One isoleucine, on a helix near the end of the target chain, sits at the centre of the site we are looking at, and the starting binder leans its own side chains against it. Our target is a DUF2384 domain-containing protein from Bacteroidota.

Here is its sequence: MPKIKQNTHSKRSHSKKRLSSVSVNTANPALRISKANPIIFSGTVKKPESQMTPMEKMERLNIGISKKDLETLKARTNLDYDKLAKLLSVTRATLINKTGAGKFNSALSERMLGLADIYSYGYEVFEDEESFNQWMFRQNYALGGKTPYEVCNNQFGREEVKNIIGRIEYGVYS

And here is our starting minibinder, 64 residues long: MDRREFRRRAREQYARAVAELRAAGLDERDARRQARRQIRRRFRRYFEENGDYEDVDELLDFDD

Co-folded model of the target and the binder:
């Protein structure tokens, strides 16, 4: 068996921010320092959605995306149902009325996995979930001044946002 | 490429990367962190190809 060397991608759990506008000396509630976890959905697949091959994504869709999976996506991304409905191009009621173990149809599940792919990649690259969640709402020159959130409601916008994240990771080249 | 030119090029590419990342919507702190990662990755590969290397982290290590 060939030995697989661990590539240390310098996963740093460093985010040292202080709210210095208040004088608080005693209690340190948990600082919002969280280790970014690029695996968005819990389930049988144990790799980041951004690293799944097309065939692995097809297998994930055959299992189906459940309401419980959507709740996980919602909690990780800090999106409310209104924002999620817009991103997924469905009504808020479509998302809310599904029961916890119920599965969404194939087209909607594919869009949910597409969003998970983006957030999976963004969390890996930014190494800070809150920073990436905020970046999704910042105007971006490469998007003509639109935000990533505004363009991710279709496959072409999602592809462009992934390209931008790739340029953030590796630098401008092409 | 000698060591002085390498250091000059690494610093120039770092500064360019920070500016580009800021334009891509990252705040200053995140832009600097990502630029450091880009430079570390780029020059690590270059050094491995040439057999010797310098610690890129020390070259680009800036105060927080």
């Amino acid at each position: 068996m060939p030995k697989i060397k661990q590539n240390t991608h310098s996963k740093r759990s460093h985010s040292k921010k202080r709210l210095s506008s208040v004088s608080v000396n005693t209690a340190n509630p948990a600082l919002r320092i969280s280790k970014a976890n690029p695996i968005i959905f819990s389930g049988t697949v144990k790799k980041p959605e951004s690293q799944m091959t097309p065939m692995e994504k097809m297998e994930r869709l055959n299992i189906g995306i459940s309401k419980k999976d959507l709740e996980t996506l919602k909690a990780r991304t800090n999106l409310d149902y209104d924002k999620l409905a817009k991103l997924l191009s469905v009504t808020r009621a479509t998302l809310i009325n599904k029961t916890g173990a119920g599965k969404f149809n194939s087209a909607l599940s594919e869009r949910m996995l597409g969003l998970a792919d983006i957030y999976s990649y963004g969390y890996e690259v930014f190494e800070d979930e809150e920073s990436f969640n905020q970046w999704m709402f910042r105007q971006n020159y490469a998007l003509g001044g639109k935000t990533p959130y505004e363009v991710c409601n279709n496959q072409f916008g999602r592809e462009e946002v992934k390209n931008i994240i790739g340029r953030i990771e590796y630098g401008v080249y092409s | 490429m000698d060591r002085r030119e390498f250091r000059r090029r690494a610093r120039e590419q770092y500064a360019r990367a920070v500016a580009e990342l800021r334009a891509a919507g990252l705040d200053e702190r995140d832009a600097r962190r990502q630029a450091r990662r880009q430079i570390r990755r780029r020059f690590r590969r270059y050094f491995e190809e040439n057999g010797d290397y310098e610690d890129v982290d020390e070259l680009l290590d800036f105060d927080d």

The binder meets target Ile168 and its surroundings with two helices and their connecting loop. Each trial makes substitutions in the best binder so far, the parent, and is judged against it. Every structure and outcome here is computed rather than measured.

## Trial 1

We begin with R37F/R42Y, which ranks lower. In helix 2, binder Arg37 pairs with target Glu127 and hydrogen-bonds to the backbone of target Val125. Phenylalanine can do neither, a plausible cause, although the variant has no reliable pose and the substitution at 42 may contribute.

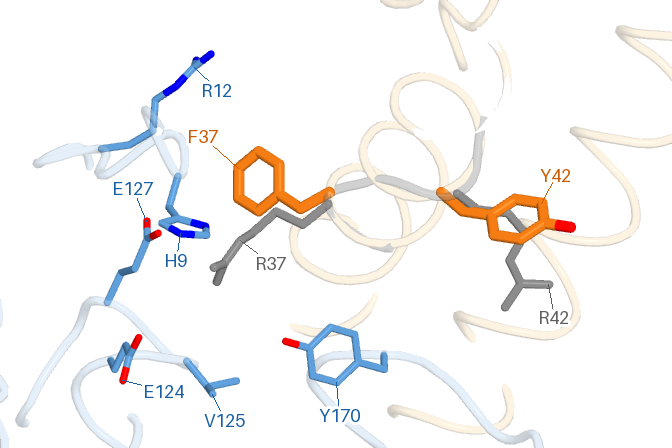
R37F/R42Y overlaid on the parent's pose, with old side chains gray, new ones orange, and target residues including Val125, Glu127 and Tyr170 blue. The close-ups each come from a single predicted structure, whose polar contacts are dashed; the text follows the consensus of the predictions, so the two can differ.

## Trial 2

A23S/A24L is predicted to bind far more tightly. In helix 1, Leu24 keeps alanine's backbone hydrogen bonds to target Trp135 and Asn140, and adds packing against target Ile164, Arg167 and Ile168. Binder Ser23 only grazes the surface, so the larger nonpolar side chain is the likelier explanation. We carry both substitutions forward.

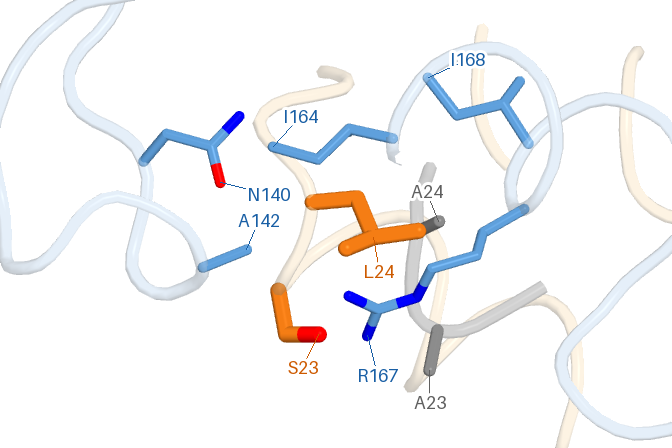
A23S/A24L beside target Asn140, Ile164, Arg167 and Ile168.

## Trial 3

With L21F/I39T, predicted affinity decreases. Position 21 rests on target Ile168 either way, and position 39 has no lasting contact. The binder shifts, however, and its Gln38 loses hold of target Ile168 and Tyr170, which may be the cost.

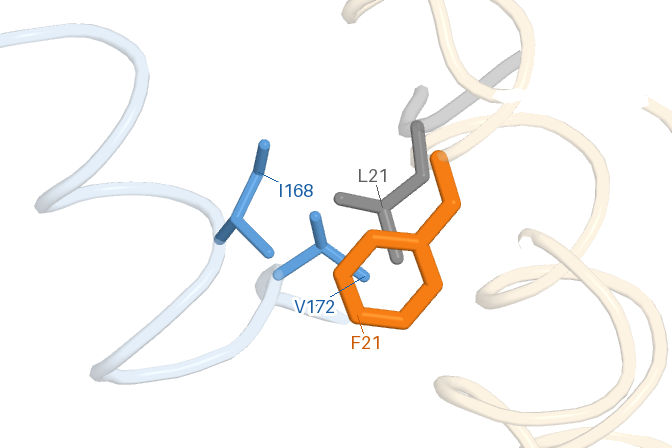
L21F near target Ile168 and Val172.

## Trial 4

Q38N/R45P ranks about level, so the parent stays. The shorter amide at 38 trades target Ile168 and Tyr170 for Tyr173, while position 45 remains off the interface. Binder Arg33 and Gln34 lose hydrogen bonds to the target backbone, perhaps offsetting the new contact.

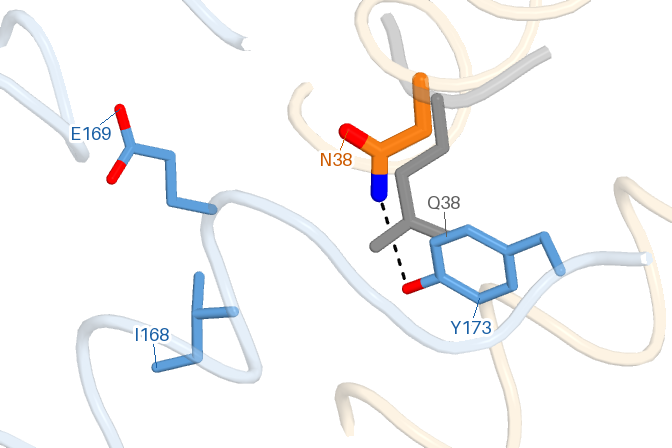
Q38N with target Ile168, Glu169 and Tyr173, the parent overlaid on the new pose.

## Trial 5

D27G/D30A/Q38R is predicted to destabilize the complex. Glycine removes the loop's packing and salt bridge with target Arg138, and alanine gives up light contacts nearby. Binder Arg38 bonds to the backbone of target Arg167 and Ile168, but lacks glutamine's packing on Tyr170. These losses may outweigh the added bonding.

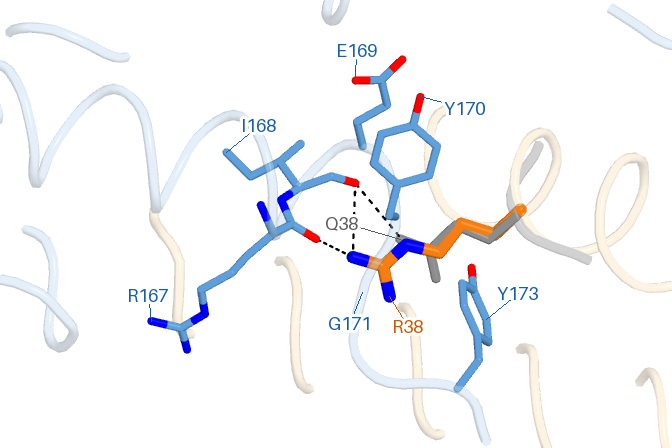
Q38R near target Arg167, Ile168 and Tyr170, the parent overlaid on the new pose.

## Trial 6

Next comes L21F/D27T/Q34L, which is expected to enhance affinity. Binder Phe21 still covers target Ile168, and Thr27 keeps the packing on target Arg138 without the salt bridge. Binder Leu34 gives up a hydrogen bond and lies loosely by target Val125, Phe126 and Ile168. As the pose shifts, binder Gly25 bonds to target Arg138 and binder Leu26 reaches target Trp135. A better-seated loop may explain the gain, and all three substitutions stay.

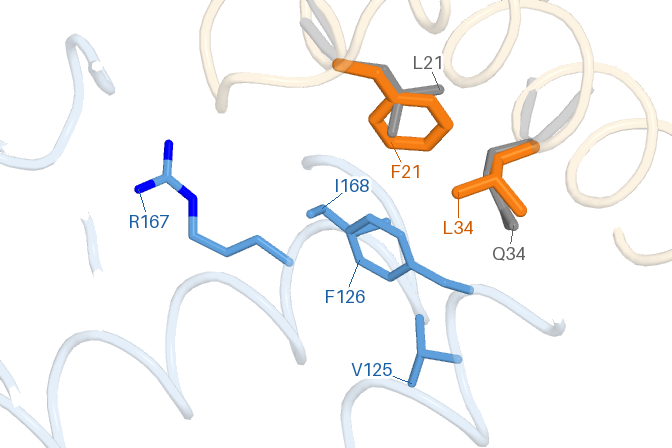
L21F/Q34L with target Val125, Phe126 and Ile168, the parent overlaid on the new pose.

## Trial 7

F21Y/F62D/D63F leaves predicted affinity about unchanged. Tyrosine keeps the ring on target Ile168 and adds a hydrogen bond to its backbone, while the tail positions stay unengaged. Perhaps that bond only repays the cost of taking a hydroxyl out of water.

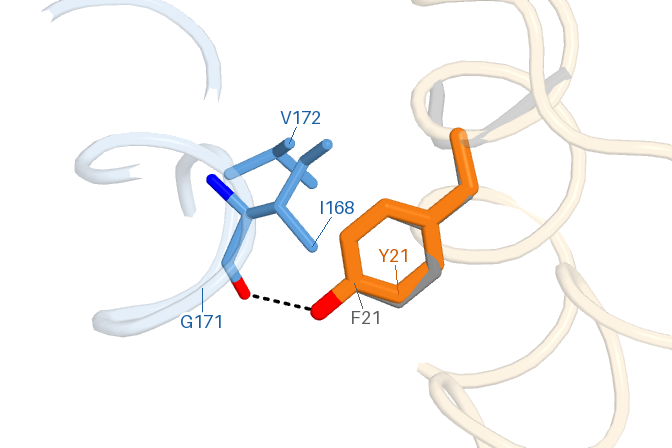
F21Y beside target Ile168 and Gly171, the parent overlaid on the new pose.

## Trial 8

Q38N/F47L is predicted to stabilize the complex. Where glutamine now only brushes the target, asparagine hydrogen-bonds to the backbone of target Ile168 and Glu169. Binder Leu34 also settles onto target Phe126, and binder Arg41 pairs with target Glu127. Position 47 has no persistent contact. Q38N brings no gain in trial 4, so its value may depend on the surrounding substitutions. Both join the parent.

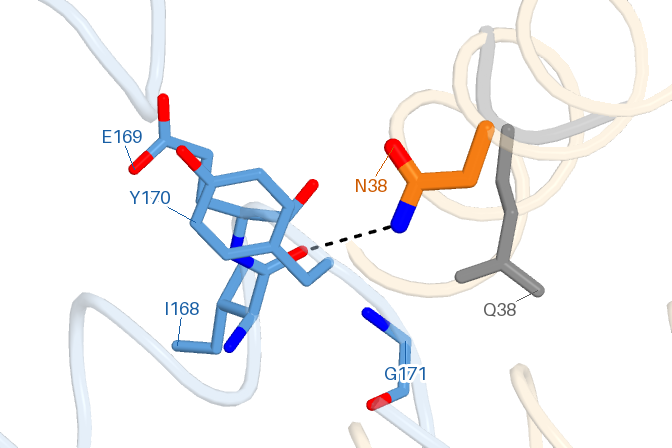
Q38N alongside target Ile168, Glu169 and Tyr170.

## Trial 9

R45P/Y53W ranks alongside the parent. Position 45 still finds no partner, while tryptophan gives the previously unengaged position 53 a contact with target Asn25. That contact, outside the main site, seems to add little.

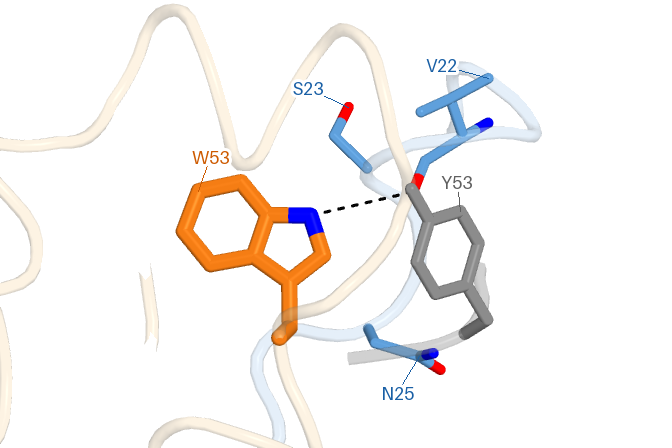
Y53W near target Val22, Ser23 and Asn25, the parent overlaid on the new pose.

## Trial 10

F21T/R33W is predicted to bind far more weakly. Small, polar threonine loses the ring's packing on target Ile168 and Gly171. Tryptophan exchanges arginine's hydrogen bond to the target Phe126 backbone for packing on target Pro29, Arg32, Phe126 and Glu127. The new packing apparently cannot replace what is lost, though either substitution could be responsible.

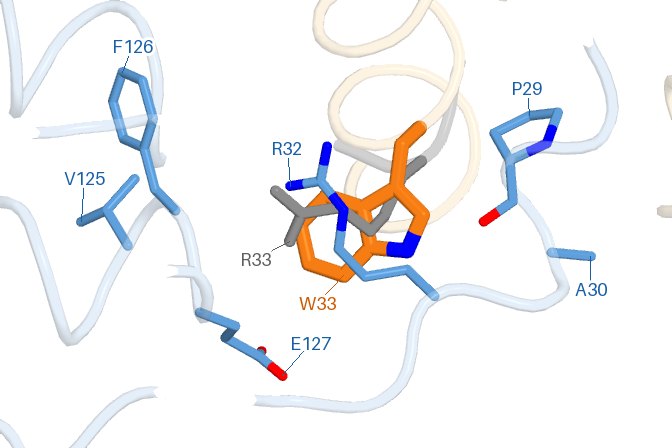
R33W among target Pro29, Arg32, Phe126 and Glu127, the parent overlaid on the new pose.

## Trial 11

With D2S/Y53W, predicted affinity holds about steady. Neither position engages the target consistently, before or after. Notice that the tryptophan contact from trial 9 does not recur.

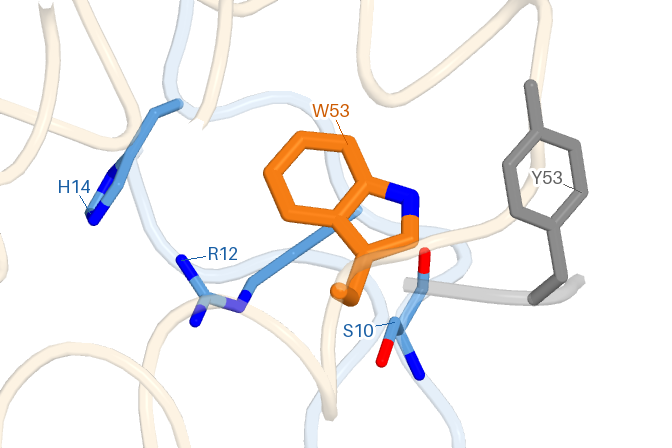
Y53W with target Ser10, Arg12 and His14, the parent overlaid on the new pose.

## Trial 12

A17D/L26D/R40G ranks far lower, and gives no trustworthy pose. In the parent, Leu26 lies against target Phe126 and Ile168, where a charge would probably be costly. Aspartate at 17, beside target Val172, and a flexible glycine within helix 2 could also hurt.

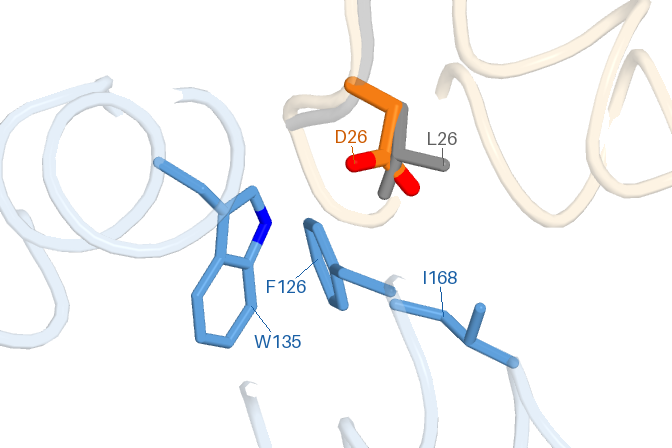
L26D overlaid on the parent's pose, by target Phe126, Trp135 and Ile168.

## Trial 13

F21L/R42Y is expected to reduce affinity. Leucine retains target Ile168 but no longer covers Gly171, and tyrosine loses arginine's packing on target Tyr173. Binder Ser23 and Asn38 also lose hydrogen bonds to the target backbone, suggesting a looser fit.

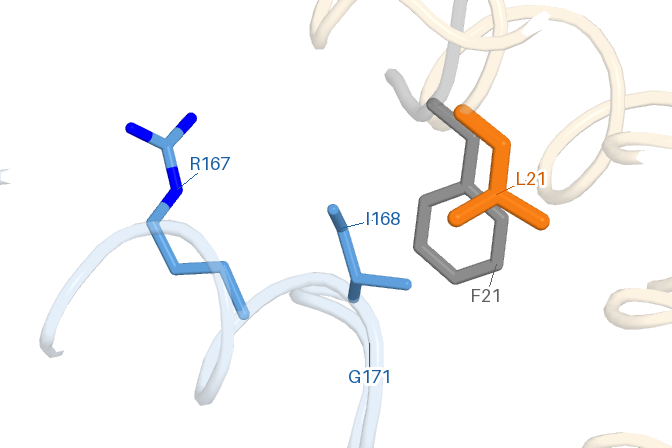
F21L beside target Arg167, Ile168 and Gly171.

## Trial 14

For Q13I/E20L, the ranking hardly moves. Isoleucine turns a glancing contact into packing on target Val172 and Ser174, while leucine forfeits glutamate's salt bridge with target Arg167. Binder Asn38 loses its hydrogen bonds too, so gains and losses may cancel.

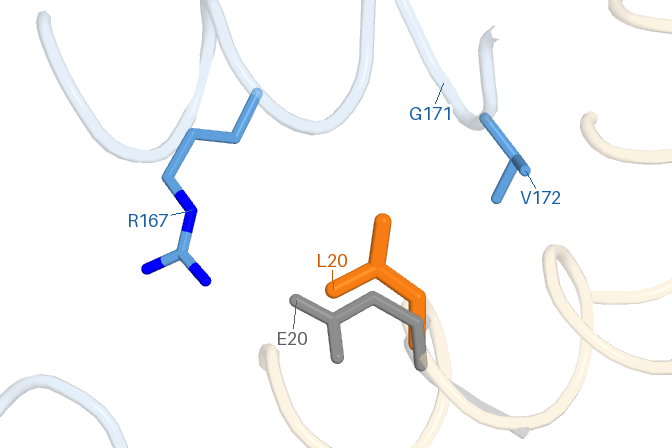
E20L near target Arg167 and Val172, the parent overlaid on the new pose.

## Trial 15

R42Y/Y53W is predicted to bind about as tightly as the parent. This time tyrosine rests on target Tyr173, as arginine does, and position 53 stays unengaged. A ring can apparently stand in for arginine's long side chain here.

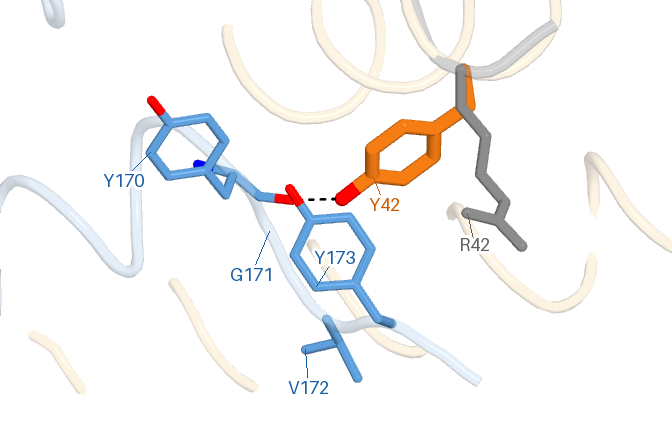
R42Y beside target Tyr170 and Tyr173, the parent overlaid on the new pose.

## Trial 16

R42Y/F62D leaves predicted affinity much the same. Tyrosine keeps target Tyr173 and adds Val172, while position 62 remains free. With R42Y tolerated twice on this parent, F21L becomes the likelier cause of the decline in trial 13.

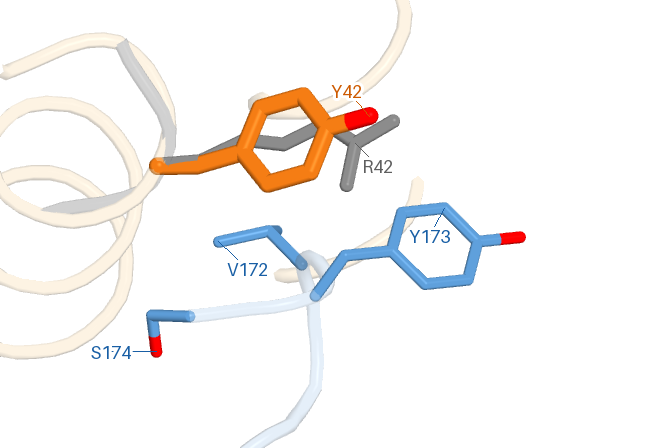
R42Y near target Val172 and Tyr173, the parent overlaid on the new pose.

## Trial 17

With L26F/R33Q/D64R, predicted affinity decreases sharply, and we have no dependable pose to explain it. Phenylalanine may crowd leucine's place against target Phe126 and Ile168, or glutamine may fall short of the target Phe126 backbone that arginine reaches. Position 64 has no stable contact in the parent.

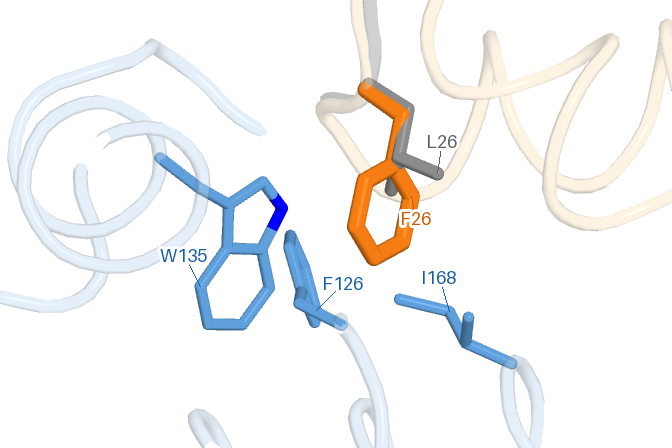
L26F overlaid on the parent's pose, among target Phe126, Trp135 and Ile168.

## What the target wants

Our best design comes from trial 8. It carries L21F/A23S/A24L/D27T/Q34L/Q38N/F47L and ranks far higher than the start.

Its sequence is: MDRREFRRRAREQYARAVAEFRSLGLTERDARRLARRNIRRRFRRYLEENGDYEDVDELLDFDD

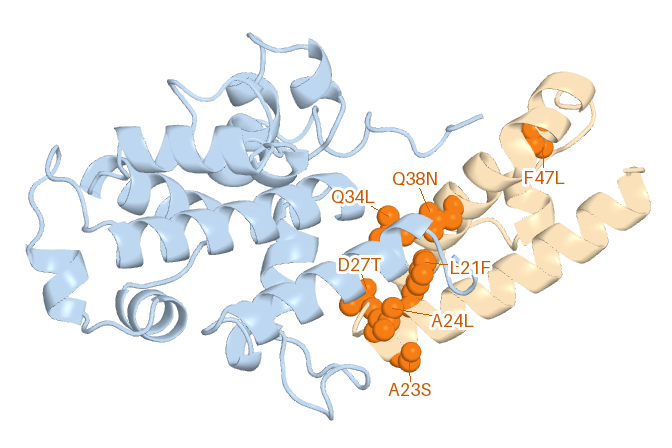
The final complex, with the target pale blue, the binder pale orange, and side chains that differ from the start as orange spheres.

The predictions favor nonpolar side chains around target Ile168, Ile164 and Phe126: an aromatic ring at binder position 21 and leucines at 24, 26 and 34. Beside them, the backbone of binder residues 23 to 25 hydrogen-bonds to the target stretch from Trp135 to Tyr141, and binder Thr27 rests on target Arg138.

Around that core, they favor polar partners. Binder Arg33 and Arg37 reach the target backbone, Arg37 and Arg41 complement target Glu127, and a short amide at 38 meets the backbone of target Ile168 and Glu169. Position 42 accepts arginine or tyrosine against target Tyr173, and substitutions at the binder's ends show no benefit.

They disfavor combinations that put charge or extra bulk at 26, shrink 21, or remove the arginine at 33 or 37. Since each of those substitutions arrives with others, take these warnings as inferences.